# A nanobody against a putative Pseudomonas prophage integrase

The starting nanobody lies along a helix and neighbouring strands of the putative prophage CPS-53 integrase from Pseudomonas. Structures and effects on binding alike are computed, not measured.

Target: MPIDPAPAFRRKLSDAFLRTVSEPGKYADGEVPGLYLQVQASLKPHKPASKYWRMKYRLHGKENVYAIGRYPDIGLKDARELARAARRDVANHTAPPKDETGQTSGSVTQ

Starting nanobody: QVQLVESGGGLVQVGGSLRLSCVVSGSSLSRLPNGWYRQAPGKRREMVADISTGGTITYAGSVKGRFTISRDNAKKTSYLQMNNVKPEDTGVYYCRLITPFTYWGQGTQVTVSS

Co-folded model of the target and the binder:
Amino acid sequence: MPIDPAPAFRRKLSDAFLRTVSEPGKYADGEVPGLYLQVQASLKPHKPASKYWRMKYRLHGKENVYAIGRYPDIGLKDARELARAARRDVANHTAPPKDETGQTSGSVTQ
Amino acid sequence: QVQLVESGGGLVQVGGSLRLSCVVSGSSLSRLPNGWYRQAPGKRREMVADISTGGTITYAGSVKGRFTISRDNAKKTSYLQMNNVKPEDTGVYYCRLITPFTYWGQGTQVTVSS
């Protein structure tokens, strides 16, 4: 069940929130479009929740999810940097490629 | 934009050592999953070694204890150190990098001779 804990006036995740959040759900970063933290309950008793950075993006009208890595191995700053680089990579695959003459090729790689 | 170029392949005697390199351009290597795969003639491409985003390293059982993957993030280079090579290690070795997309290098041939 998706939970959006970020009301309209709360825009960004913080380090304090990341350290303490335990309720399963998807928590949007608010700064980098599509970036969110996914919190999953442990199947084992007394084990802490697992936290994963993911980035939702669209390619040719289709929604996709990029798995960035595990929190805290990847902190907030690094997750944002990786997400920004990933969005640039996605943009390069959605834009028509240019050849040496400036003409657009007819295809974009997935 | 993103390109991977492998080097360091060649002929090596059984029991010898060889170091493969993969230089990444057009992307970071730091904190991105990267790995080495190989393909022998008539066989499917198989994973040899992998480094996850968090730095966790995984090896195929057939090379564990003999091969070591590492990377130099400043030089954008992934390495595969191959020690105590066996005839079964013969094949084309490919570097892989994962962003939202999967990128492969052109491959470098490793031939193990007796």

Numbering is sequential along each chain, with no antibody scheme. In CDR3, Pro100 rests against the target's Tyr57, Tyr66, Ala86 and Val90, and Phe101 against its Leu59, Asp89, Val90 and His93. The nanobody's Thr99 and Tyr103 hydrogen-bond to target Asp89. Arg31 in CDR1 meets target Leu82, while Thr53 in CDR2 hydrogen-bonds to the backbone of target Ile68.

All swaps are in the nanobody. Each design is built on and compared with the parent sequence, the best design so far.

## CDR1 and the CDR3 tip

The first design, with lysine in place of Ser30 and valine in place of Pro100, is expected to enhance affinity. Valine keeps proline's contacts and adds target Asp89, while lysine only grazes the helix. The nanobody's Leu32 now meets target Leu82, although Thr53 loses its hydrogen bond. Neither swap can be credited alone, and both enter the parent sequence.

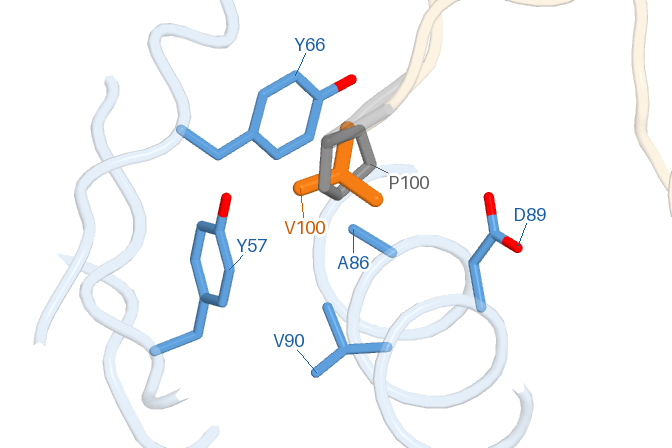
Valine (orange) in place of Pro100 (gray), with target residues in blue, including Tyr57, Tyr66 and Asp89. The close-ups each come from a single predicted structure, whose polar contacts are dashed; the description keeps to bonds found in a majority of the models.

With leucine in place of Arg31 and tyrosine in place of Leu32, the modelled interaction gets weaker. In the parent sequence, arginine forms a salt bridge with target Asp78 and a hydrogen bond to the backbone of target Asp73. Leucine can form neither, and tyrosine finds no new partner, so either swap could be responsible.

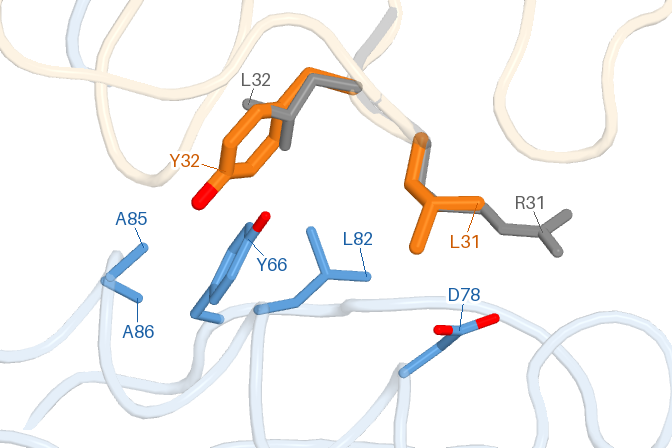
Leucine in place of Arg31 and tyrosine in place of Leu32, overlaid near target Asp78 and Leu82.

Tyrosine in place of Leu32, paired with leucine in place of Thr99, is predicted to be harmful. Threonine's hydrogen bond to target Asp89 gives way to packing, and in a shifted pose the backbone of Val100 and Phe101 bonds to that aspartate. Arg31 loses its bond to target Asp73. The ring at 32, common to this design and the previous one, may fit poorly.

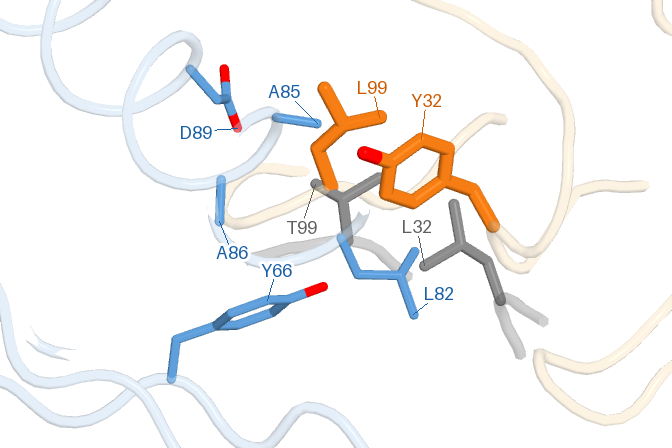
Tyrosine in place of Leu32 and leucine in place of Thr99, near target Leu82, Ala85 and Asp89.

Isoleucine in place of Leu32 and leucine in place of Val100 are expected to reduce affinity sharply. The nanobody shifts, and residue 100 keeps the target's two tyrosines but loses its Ala86, Asp89 and Val90. The longer side chain may not fit between strands and helix.

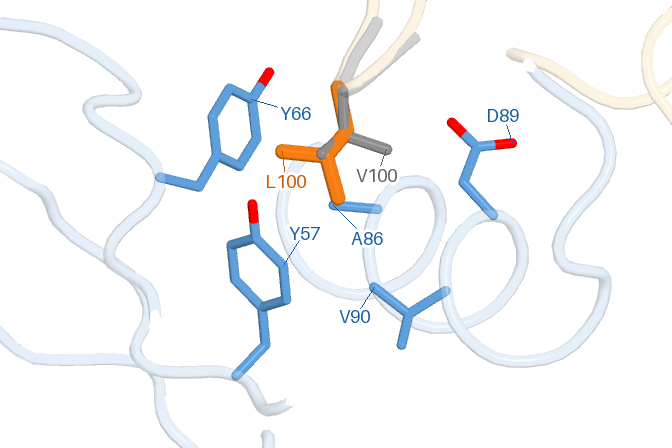
Leucine in place of Val100, overlaid among target Tyr57, Tyr66, Ala86 and Val90.

## The CDR3 aromatics and their surroundings

One design carries lysine in place of Arg31, tyrosine in place of Gly54, threonine in place of Phe101 and arginine in place of Tyr103. It is predicted to be very damaging. No reliable pose emerges, so the cause is uncertain, though two rings that lay against the target are gone.

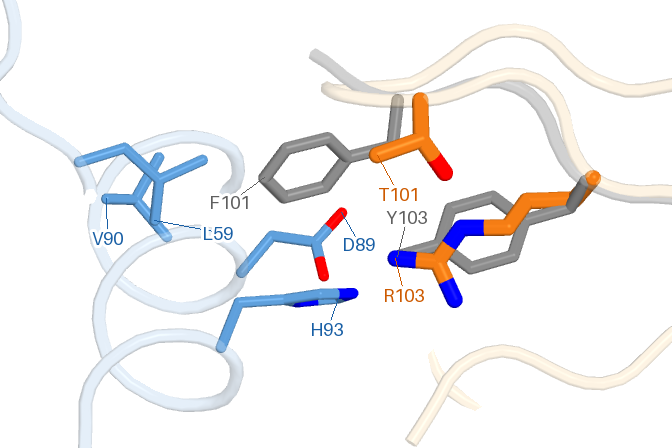
Threonine in place of Phe101 and arginine in place of Tyr103, placed on the parent's pose near target Leu59, Asp89 and His93.

The modelled interaction gets much weaker with leucine in place of Lys30 and serine in place of Tyr103. Neither new residue holds a steady contact, and the pose moves. Serine has a hydroxyl but is probably too short to reach target Asp89 as tyrosine does.

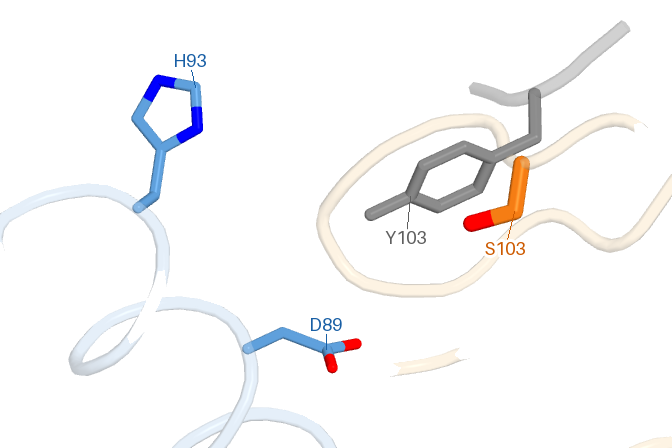
Serine in place of Tyr103, near target Asp89 and His93.

Glutamine in place of Arg31 together with tryptophan in place of Phe101 is predicted to be very harmful. Glutamine hydrogen-bonds to target Asp78 but lacks the charge for a salt bridge. In a shifted pose, the larger ring leaves target His93 for Thr94 and Pro96.

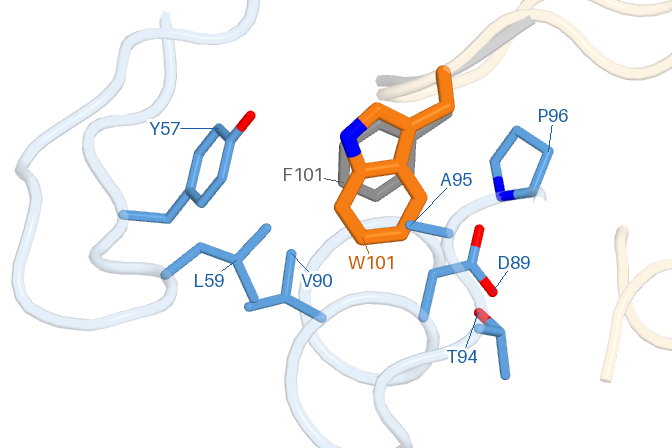
Tryptophan in place of Phe101, overlaid near target Leu59, Val90, Thr94 and Pro96.

Serine in place of Lys30, arginine in place of Pro33, proline in place of Val100 and aspartate in place of Thr102 are expected to reduce affinity greatly. The nanobody binds in a different pose in the model. Proline keeps most of valine's contacts and gains a backbone bond to target Tyr57, while the other three make no steady contact. These contacts do not explain so large a loss.

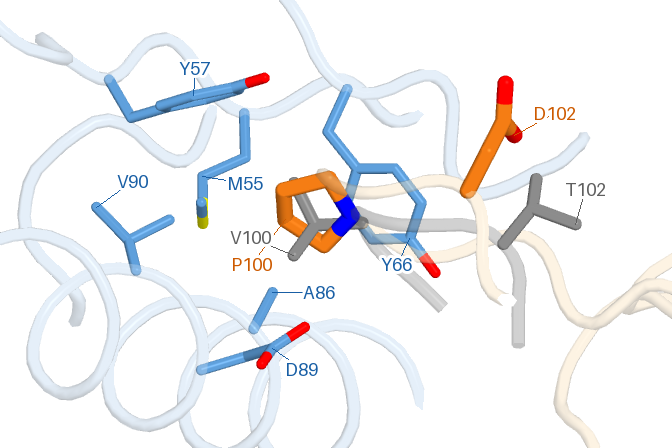
Proline in place of Val100 and aspartate in place of Thr102, with target Tyr57, Tyr66 and Asp89.

With phenylalanine in place of Leu32 and tryptophan in place of Phe101, the prediction is for severe damage. Phenylalanine adds target Ala85, but tryptophan abandons target Asp89 and His93 for the stretch from Thr94 to Pro96. Both tryptophan designs shift the pose, suggesting that the double ring is too bulky here.

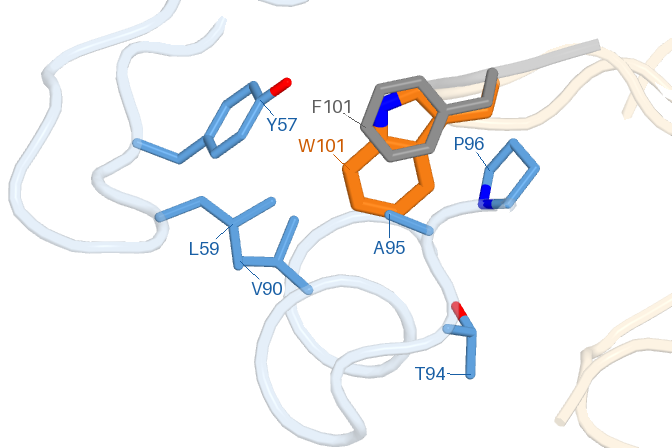
Tryptophan in place of Phe101, overlaid near target Leu59, Thr94, Ala95 and Pro96.

Phenylalanine in place of Lys30 and methionine in place of Phe101 make the modelled interaction far weaker. The nanobody cannot be placed with confidence. Flexible methionine may be a poor substitute for a flat ring between target Leu59 and His93.

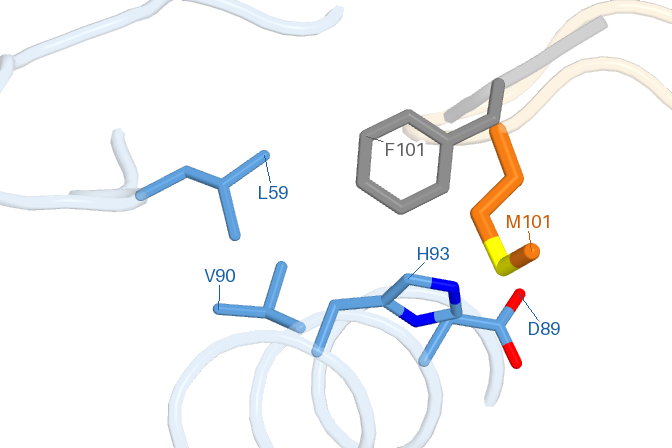
Methionine in place of Phe101, near target Leu59, Val90 and His93.

## Along the target helix

The next design has glutamate in place of Ser28, leucine in place of Arg31, asparagine in place of Pro33 and leucine in place of Thr99. It is predicted to be advantageous and becomes the parent sequence. Leu31 gives up the salt bridge but lies along target Asp78, Glu81 and Leu82, while Leu99 covers target Ala85, Ala86 and Asp89. The pose shifts, and the backbone of Val100 and Phe101 bonds to that aspartate. Glu28 and Asn33 make no steady contact.

Each leucine appeared earlier in a losing design alongside Tyr32. That points to the tyrosine as the liability, although the other swaps here may also matter.

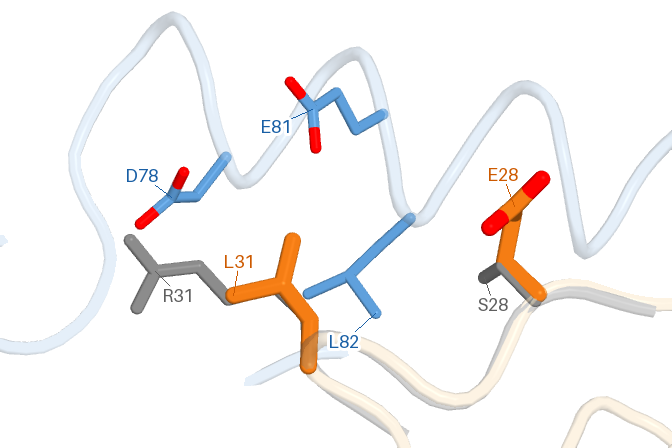
Leucine in place of Arg31 and glutamate in place of Ser28, overlaid near target Asp78, Glu81 and Leu82.

Serine in place of Lys30 and threonine in place of Leu99 are expected to reduce affinity. Threonine regains its hydrogen bond to target Asp89, but both backbone bonds to that residue vanish. A nonpolar side chain at 99 seems to leave the aspartate free to engage the CDR3 backbone. Serine also loses lysine's faint contact with target Glu81.

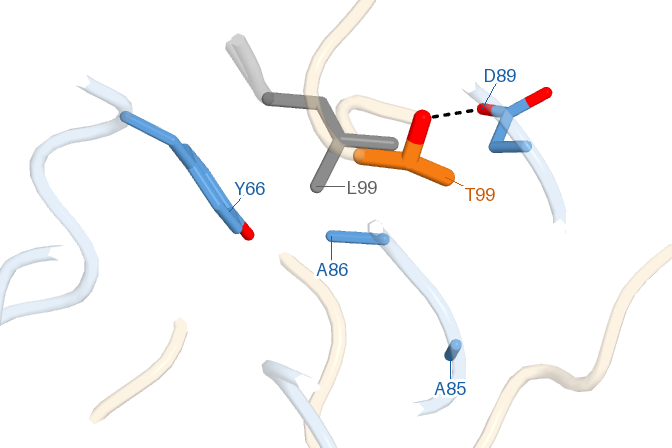
Threonine in place of Leu99, near target Ala85, Ala86 and Asp89.

## CDR3 around target Asp89

Histidine in place of Val100 and asparagine in place of Tyr103 are predicted to be highly damaging. There is no dependable pose to inspect. Plausibly, polar histidine suits valine's largely nonpolar site poorly, and asparagine cannot match tyrosine's reach to target Asp89 and His93.

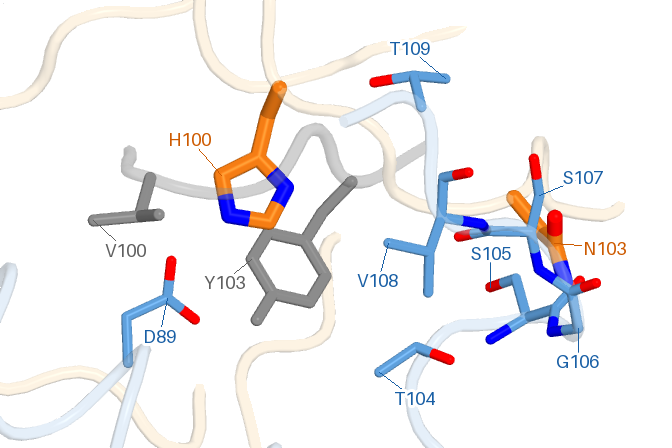
Histidine in place of Val100 and asparagine in place of Tyr103, placed on the parent's pose with target Asp89 and residues Thr104 to Thr109.

The modelled interaction weakens greatly with isoleucine in place of Leu32 and histidine in place of Phe101. The pose is again uncertain. Leu32 only brushes the target in the parent sequence, so the likelier cause is a smaller, more polar ring beside target Leu59.

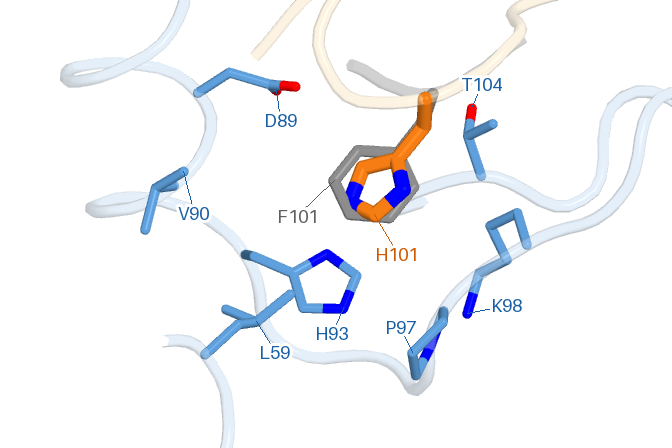
Histidine in place of Phe101, near target Leu59, Asp89 and His93.

Lysine in place of Ile98 and isoleucine in place of Leu99 are predicted to be helpful, and both join the parent sequence. Isoleucine stays against target Ala85 and Asp89 but releases Ala86, and lysine makes no steady contact. Thr53 recovers its bond to the backbone of target Ile68, which may contribute, but the local contacts offer no clear explanation.

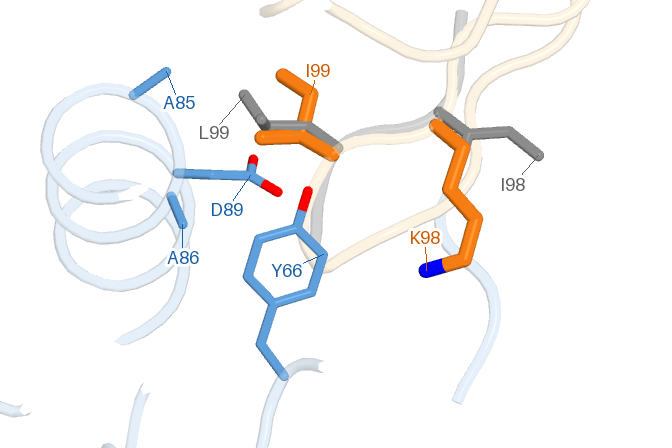
Isoleucine in place of Leu99 and lysine in place of Ile98, with target Ala85, Ala86 and Asp89.

Leucine in place of Phe101 and proline in place of Thr102 are expected to reduce affinity substantially. Leucine retains the backbone bond to target Asp89 and the contact with His93, but loses the target's Leu59 and Val108 as the pose shifts. Proline may also constrain the loop.

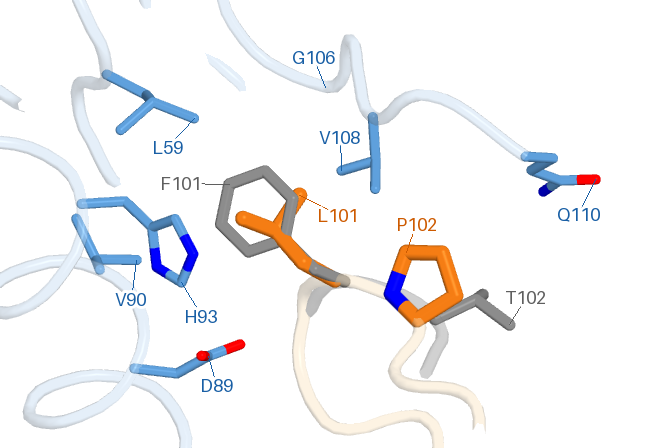
Leucine in place of Phe101 and proline in place of Thr102, near target Leu59, His93 and Val108.

## The complex as a whole

The best design is the one that introduces Lys98 and Ile99. It also carries Glu28, Lys30, Leu31, Asn33 and Val100. Its interface is confidently modelled, and its predicted binding is far stronger than that of the starting nanobody.

Final nanobody: QVQLVESGGGLVQVGGSLRLSCVVSGSELKLLNNGWYRQAPGKRREMVADISTGGTITYAGSVKGRFTISRDNAKKTSYLQMNNVKPEDTGVYYCRLKIVFTYWGQGTQVTVSS

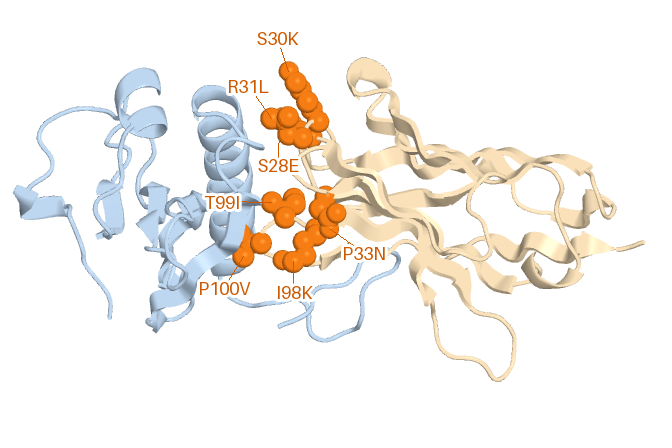
The final complex, with the target pale blue, the nanobody pale orange and the changed side chains as orange spheres.

## What the target wants from a binder

The predictions favor a CDR3 organised around target Asp89, which accepts hydrogen bonds from Tyr103 and the backbone at 100 and 101. Position 99 suits a branched, nonpolar side chain over target Ala85. Position 100 suits compact valine against target Tyr57, Tyr66, Ala86 and Val90, and position 101 suits phenylalanine between target Leu59 and His93. Further along the helix, Leu31 packs against target Leu82 without needing a salt bridge, while Thr53 bonds to the backbone of target Ile68.

The predictions disfavor replacing the nanobody's Phe101 or Tyr103, putting larger residues at 100, or putting aromatic rings at 32. Designs that replace its Lys30 also fare worse, despite that residue's minimal contact. Because every design combines swaps, these preferences are inferences from recurring patterns.